Binder design against a carboxypeptidase regulatory-like domain-containing protein

The target was a carboxypeptidase regulatory-like domain-containing protein from Lacipirellula parvula.

Target sequence: MLEALAAADGIMQQVSQRLRLAHLLILSSALAGCGPAGPTKYPVQGQVTFKGEPIVKGTMTLIPDSPAGRTATAPIADGKYSAELTEGSWTVNVQAVRETGPVIPALGEAPREQFIPAKYNRESTLKISVPSDEPEHNFALEP

Starting minibinder sequence: MSEEEMKFIEQILDFFLRKLALAESYEEVKKVLDRAVRVTRKNMSKEMRREYLKLFRKEMGGVDDEKVIEMMQKMMREMMKD

The two are predicted to dock like this:
Amino acid sequence: MLEALAAADGIMQQVSQRLRLAHLLILSSALAGCGPAGPTKYPVQGQVTFKGEPIVKGTMTLIPDSPAGRTATAPIADGKYSAELTEGSWTVNVQAVRETGPVIPALGEAPREQFIPAKYNRESTLKISVPSDEPEHNFALEP
Amino acid sequence: MSEEEMKFIEQILDFFLRKLALAESYEEVKKVLDRAVRVTRKNMSKEMRREYLKLFRKEMGGVDDEKVIEMMQKMMREMMKD
């Protein structure tokens, strides 16, 4: 009975954190007086696993280490992601969602949770540097 | 209130708290809160909705976004309307 609520410790704090990330993306779309010769973007791609299994559905957030850069996002689908990044060093945040139980009849859907540890999102030290000689940038995440 | 009713309240609350934690915009927060009002009003007595909100308030302490707090307060008022 209380198990689900106990496991939800700190859930409401996540709402504020997720909204702050969304606000960064909104600000990055603001108009700038950039000329037509914008910075080169480099494609990056790779695979993401958790406990050796592909992350079926998630989000990669790429935060530039330079204050002049703009945050980017890429979906993770079936363990794969792709993005286009400007030159520089980027900190990588990974979040992923899974179902935590059966469909609830009154709701017609199952409950879901974010299951990637904080060391790979709000406390992340994962990096991508572009340009890179690596054909893929892969992340094998652990509990 | 019966044990079955309490279990149902906790199940529905847990579902909506988890859905709120996954929201990525104010629009998504509003959709989740509006749905919670509809589901609880359809499936719960007023006594049950009062208990739902009692438990919900315990979880609000972690929210520091003023607009989200305002939306949650509006949800609570709407949930208790006749």
């Amino acid at each position: 009975m209380l198990e689900a609520l106990a496991a939800a410790d700190g859930i409401m704090q996540q709402v504020s954190q997720r909204l702050r990330l969304a606000h960064l993306l909104i600000l990055s779309s603001a108009l700038a007086g950039c000329g037509p010769a914008g910075p080169t973007k480099y494609p990056v791609q790779g695979q993401v696993t958790f406990k050796g299994e592909p992350i079926v559905k998630g989000t990669m957030t790429l935060i530039p280490d330079s204050p002049a850069g703009r945050t980017a996002t890429a979906p993770i689908a079936d363990g794969k992601y792709s993005a286009e990044l400007t030159e520089g060093s980027w900190t990588v945040n990974v979040q992923a969602v899974r179902e935590t139980g059966p469909v609830i009849p009154a709701l017609g859907e199952a409950p879901r949770e974010q299951f990637i540890p904080a060391k790979y999102n709000r406390e992340s030290t994962l990096k991508i540097s572009v340009p890179s000689d690596e054909p893929e940038h892969n992340f094998a995440l652990e509990p | 209130m019966s044990e079955e009713e309490m279990k149902f309240i906790e199940q529905i609350l847990d579902f909506f708290l988890r859905k709120l934690a996954l929201a990525e915009s104010y629009e998504e927060v509003k959709k989740v809160l509006d749905r919670a009002v509809r589901v609880t009003r359809k499936n719960m007595s007023k006594e049950m909705r009062r208990e739902y909100l009692k438990l919900f308030r315990k979880e609000m302490g972690g929210v520091d976004d003023e607009k989200v707090i305002e939306m949650m307060q509006k949800m609570m008022r709407e949930m208790m309307k006749d």

Every structure and binding outcome described here was predicted by computation, and none was measured.

The first step combined K19→E and E59→Q in the binder, and predicted binding improved. K19, in the first helix, had formed a salt bridge with target E109. Glutamate paired with target R112 instead, although it remained close to the like-charged E109. In the third helix, Q59 settled against target A8 and M12, which E59 had only grazed, and hydrogen-bonded to the backbone of target D9. Either mutation could have supplied the gain, and both were kept.

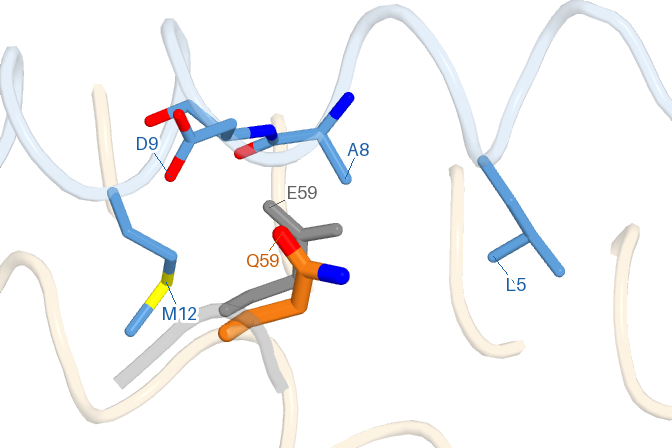
E59→Q is shown near target L5, A8, D9 and M12, with the old side chain gray, the new one orange and the target's residues blue. Only one of the repeated predictions is pictured each time, with dashes for its possible hydrogen bonds; a bond that most other predictions lack is treated as absent in the text.

With A21→Y, L55→N and D64→E, predicted affinity was essentially unchanged. A21 had touched target I11 and R18, L55 had rested against target L5, and the loop residue D64 had bonded to target S16 and R20. None of the replacements held a steady contact, so those interactions appeared dispensable. The mutations were not retained.

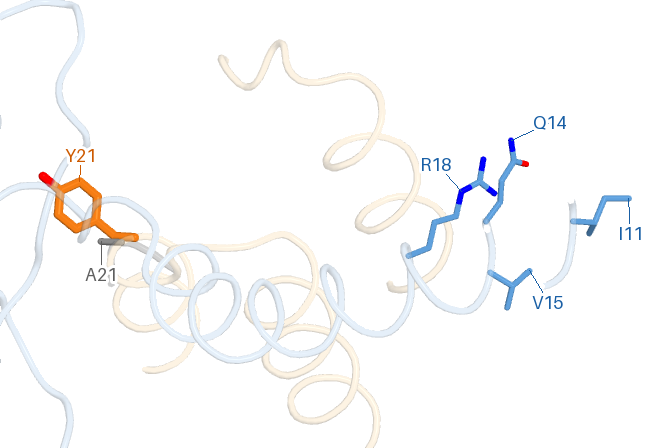
A21→Y is shown with target I11, Q14, V15 and R18.

Next came M6→L, E10→I, E24→Q and K74→E, which left predicted binding about the same. In a shifted pose, L6 reached target M1 and L5, and I10 lay against target L5 and A8. The loop residue at 24 traded a salt bridge with target R18 for a hydrogen bond to target Q95, while position 74 stayed off the interface. New contacts brought no net benefit, and the best design so far stood.

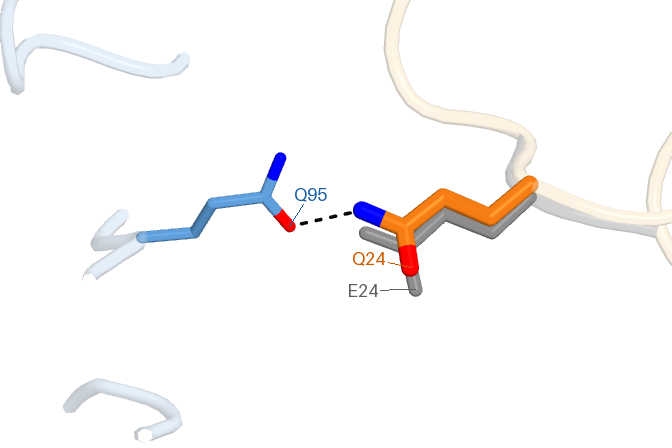
E24→Q is shown with target Q95, the old binder laid onto the new pose.

The set E19→L, A21→P, R35→E and G62→R greatly reduced predicted binding and was discarded. L19 still touched target R112 but could not form a salt bridge. R35, in the second helix, had bonded to target E109 and the backbone of target L107, and glutamate did neither. P21 kept alanine's contacts, though proline can strain a helix, and R62 only brushed target M12. The lost charge pairs are a plausible cause, but no mutation was isolated.

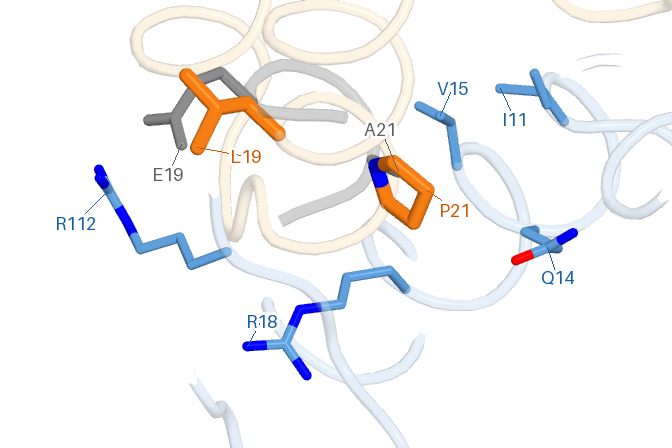
A21→P and E19→L are shown with target I11, Q14, V15, R18 and R112.

After F15→L, R18→L, R35→I and G62→S, predicted affinity was far lower, and the binder could not be placed reliably. F15 had spread its ring across the target loop from I104 to P111, binder R18 had paired with target E113, and R35 had held target L107 and E109. G62 had hardly made contact. Weakening several holds on one region probably explains the loss, and none of these mutations was kept.

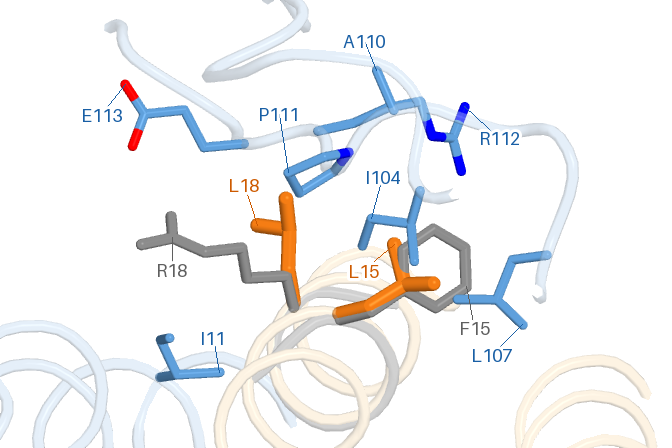
F15→L and R18→L are shown near target I104, L107, P111, R112 and E113, the variant laid onto the earlier design's pose.

Tested alone, A21→Y left predicted binding unchanged. Tyrosine preserved alanine's contacts with target I11 and R18 and added packing and a hydrogen bond with target Q14. The site had room for a large side chain but did not reward it in this setting, so alanine stayed.

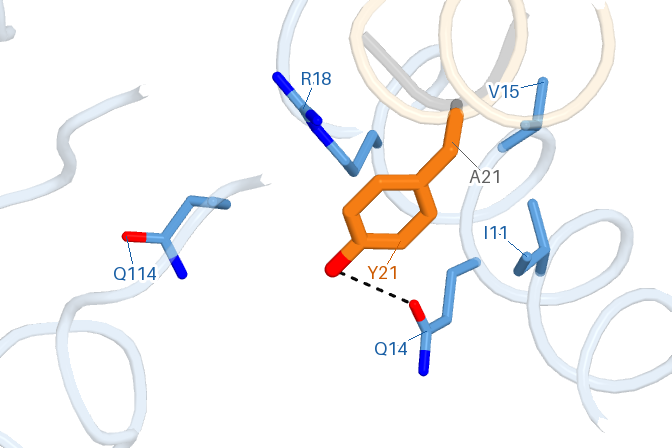
A21→Y is shown with target I11, Q14, V15, R18 and Q114.

When A21→Y was joined by R18→T, E24→S and G62→Q, predicted affinity was higher. The pose shifted, and Y21 now lay against target Q95 and Q114 instead of I11. T18 gave up arginine's salt bridge with target E113 but nestled against target V97 and R112. S24 lost the salt bridge with target R18 and lightly touched target T59 and T73, while Q62 made a backbone hydrogen bond with target Q13. Shorter side chains at 18 and 24 may have let the binder settle onto the target's strands. Since tyrosine alone had been neutral, the gain apparently needed at least one of its companions. All four were carried forward.

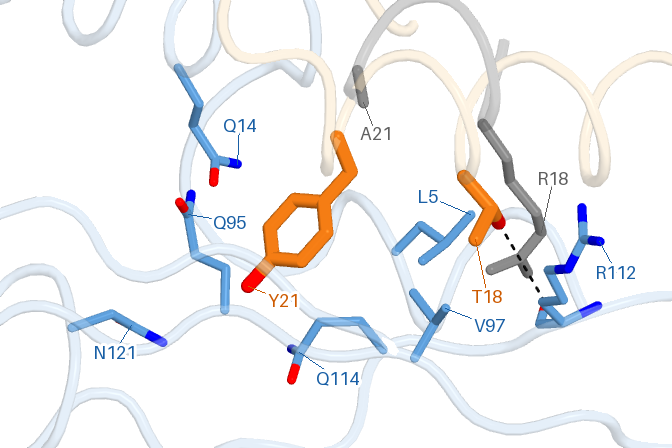
A21→Y and R18→T are shown near target Q95, V97, R112 and Q114.

Predicted binding held steady with D64→N, which was not adopted. Removing the charge broke the salt bridge with target R20, and the shifted binder also let go of target M1 and L2. As in the second step, that salt bridge seemed to matter little.

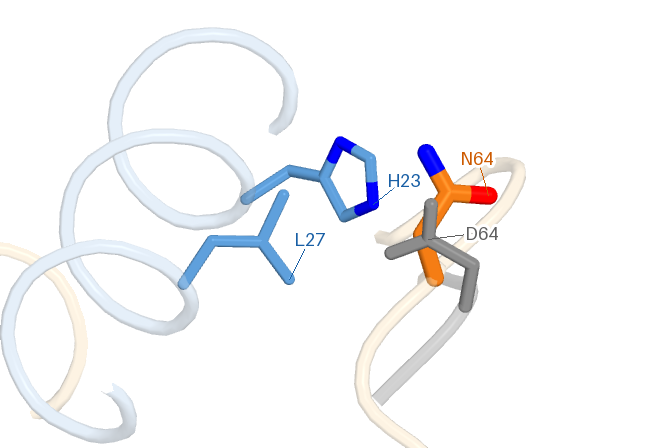
D64→N is shown with target H23 and L27, the old binder laid onto the new pose.

The mutations L13→M, D14→E and G61→P lowered predicted affinity and were dropped. L13 and D14 had touched the target's N-terminus. M13 found no steady partner, and E14 paired with target R18 instead. P61 lost glycine's faint contacts and may have disturbed the third helix. The pose also moved, separating binder L20 and F56 from target M12.

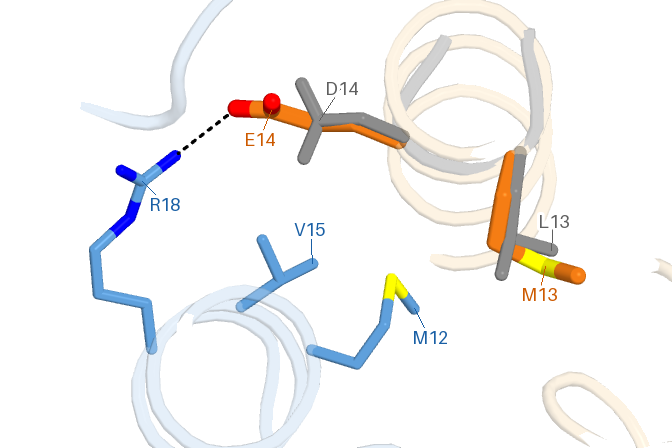
D14→E and L13→M are shown with target M12, V15 and R18, the old binder laid onto the new pose.

A step with F16→V, F56→L, V63→T and V68→F sharply reduced predicted binding. The smaller V16 and L56 no longer reached target L107 and M12, respectively. T63 added a hydrogen bond to target S16, and F68, in the fourth helix, covered target M12, V15 and L19. These gains apparently could not offset the missing rings or the loss of a salt bridge between binder E19 and target K57. The set was rejected.

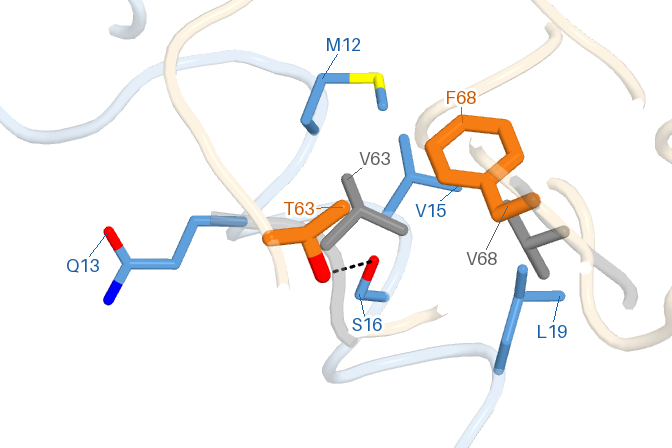
V68→F and V63→T are shown with target M12, Q13, V15, S16 and L19.

The single mutation L22→I improved predicted binding and was kept. At the end of the first helix, leucine had lain against target K57, G58, Q95 and V97, with a backbone hydrogen bond to target T59. Isoleucine preserved all of this and also reached target A96, while binder E19 drew closer to target R112. The two side chains are the same size, so branching nearer the backbone probably gave a better fit to the strand surface.

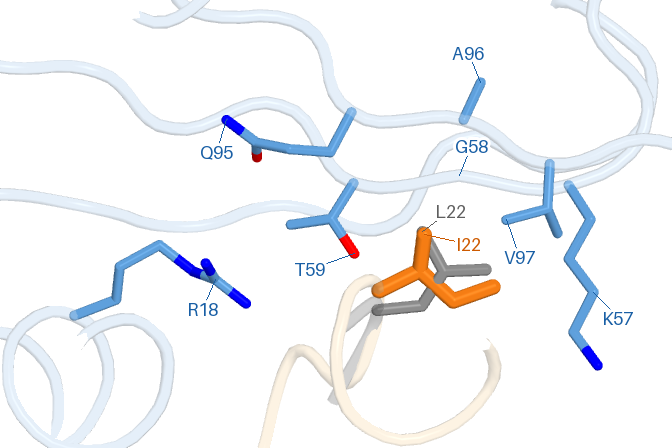
L22→I is shown with target R18, K57, G58, T59, Q95, A96 and V97.

Predicted affinity was much lower with I12→F, V63→T and D64→E, and they were set aside. F12 touched target A106 as well as L107, but T63 lost target M12 and E64 lost target R20. As the pose shifted, binder F15 and T18 came away from target R112. D64→E had been tolerated earlier, which casts more suspicion on the bulkier F12 or the polar T63.

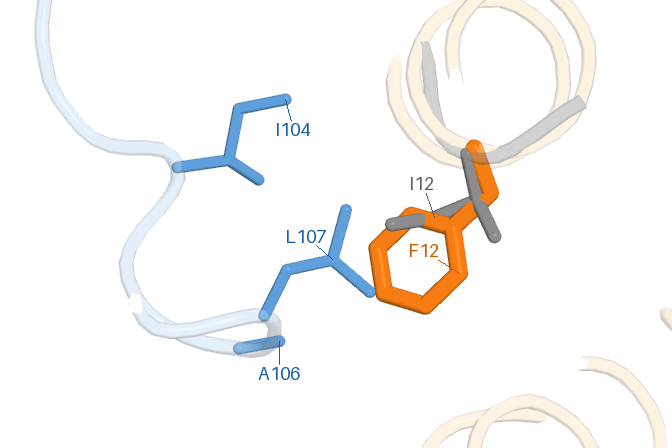
I12→F is shown with target I104, A106 and L107, the old binder laid onto the new pose.

Restoring the starting residues through Y21→A, I22→L and S24→E greatly reduced predicted binding. A21 could not reach target Q95 or Q114, L22 left target K57 and T59, and E24 exchanged serine's backbone hydrogen bond with target T73 for the old salt bridge with target R18. The result suggests that this stretch served better against the strands than against target R18. The best design so far was retained.

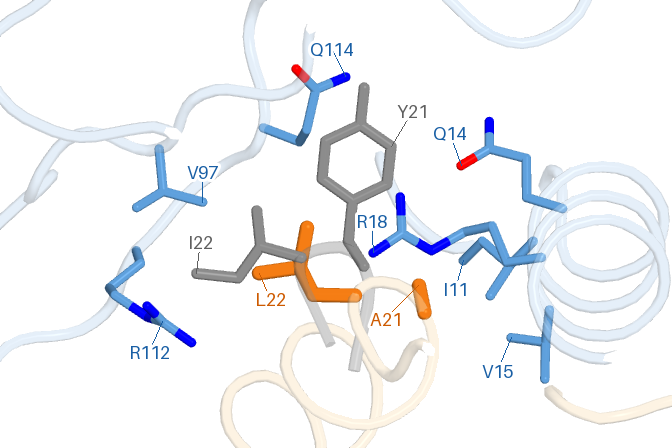
I22→L and Y21→A are shown near target R18, V97, R112 and Q114.

For S25→I, F56→L, V63→F and D65→Y, predicted affinity was far lower, so none was kept. The binder took a different pose in which no new side chain held a steady contact. S25 had skimmed target L19, D65 had touched target R20, and F56 and V63 had both leaned on target M12. Losing that hydrophobic patch may have mattered, as might altered packing within the binder.

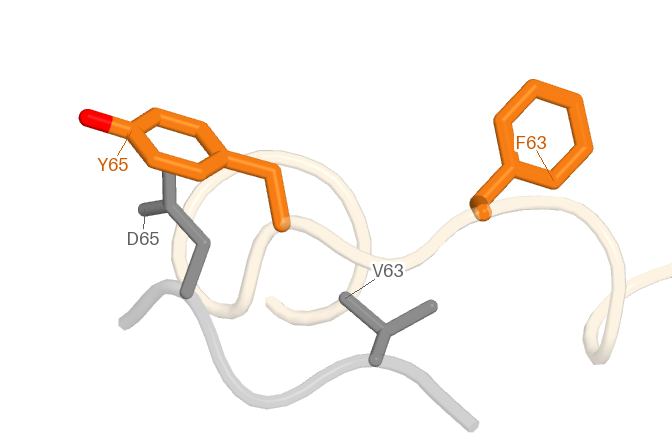
D65→Y and V63→F are shown with the old binder laid onto the new pose and no target residue close enough to draw.

M48→Q made no appreciable difference to predicted binding and was left out. The pose shifted, but neither side chain at this third-helix position touched the target steadily.

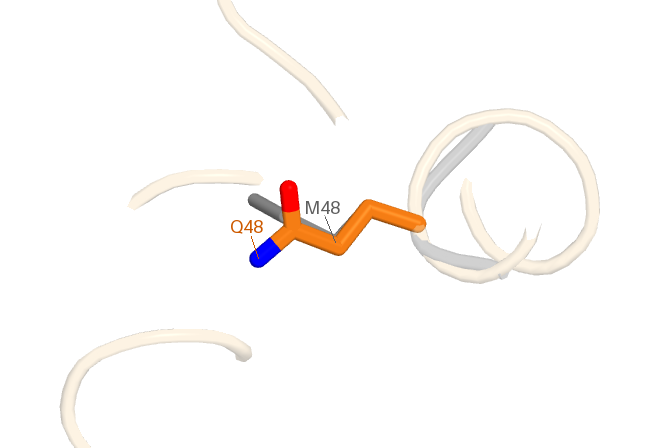
M48→Q is shown with the old binder laid onto the new pose and no target residue close enough to draw.

With E10→L, Y21→L and V68→I, predicted binding improved, and all three were kept. L21 held tyrosine's place against target Q95 and Q114 but lacked the backbone hydrogen bond to target R18. L10 and I68 made no steady contact, whereas their predecessors had touched target M1 and S16, respectively. In the shifted pose, binder Y26 met target L27. These contacts do not clearly explain the gain.

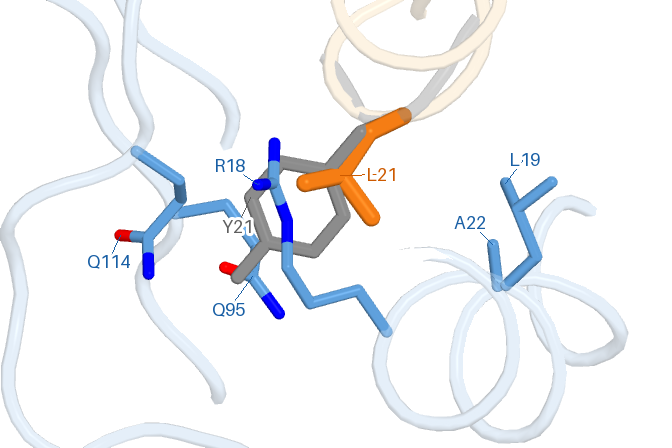
Y21→L is shown with target R18, L19, A22, Q95 and Q114, the old binder laid onto the new pose.

This was the best design overall, with a confidently modelled interface and much higher predicted affinity than the start. It carried E10→L, R18→T, K19→E, A21→L, L22→I, E24→S, E59→Q, G62→Q and V68→I.

Final sequence: MSEEEMKFILQILDFFLTELLIASSYEEVKKVLDRAVRVTRKNMSKEMRREYLKLFRKQMGQVDDEKIIEMMQKMMREMMKD

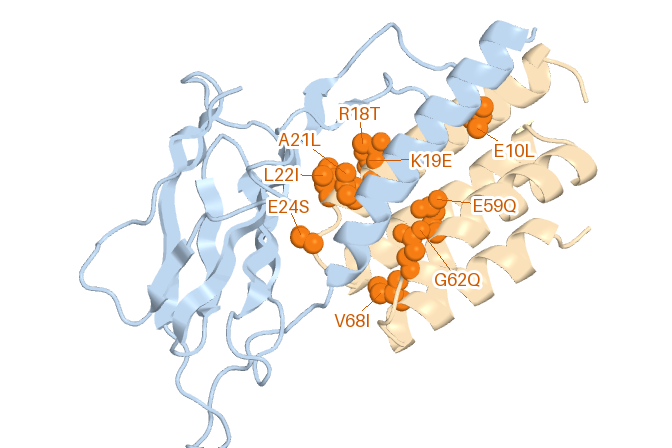
The final complex is shown with the target pale blue, the binder pale orange and the side chains that differ from the start as orange spheres.

For this target, the predictions favor a binder that grips both the loop around target L107 and the neighboring strands. Hydrophobic side chains at binder positions 12, 15, 16 and 39 surround that leucine, with phenylalanine at 15 and 16, while binder R35 bonds to its backbone and to target E109. On the strands, the favored arrangement has a compact threonine at 18, glutamate at 19 facing target R112, leucine at 21 against target Q95 and Q114, and a small serine at 24. Isoleucine at 22, beside target K57, Q95 and V97, has the most direct support as an individual gain. Binder L55 and Q59 add contacts with the target helix around M12 and S16.

The predictions argue against replacing binder R35, shrinking the phenylalanines at 15, 16 or 56, altering V63 or placing proline in the helices, although each warning comes from combined mutations. Salt bridges to target R18 and R20 appeared expendable, and extra contacts alone often left predicted affinity unchanged.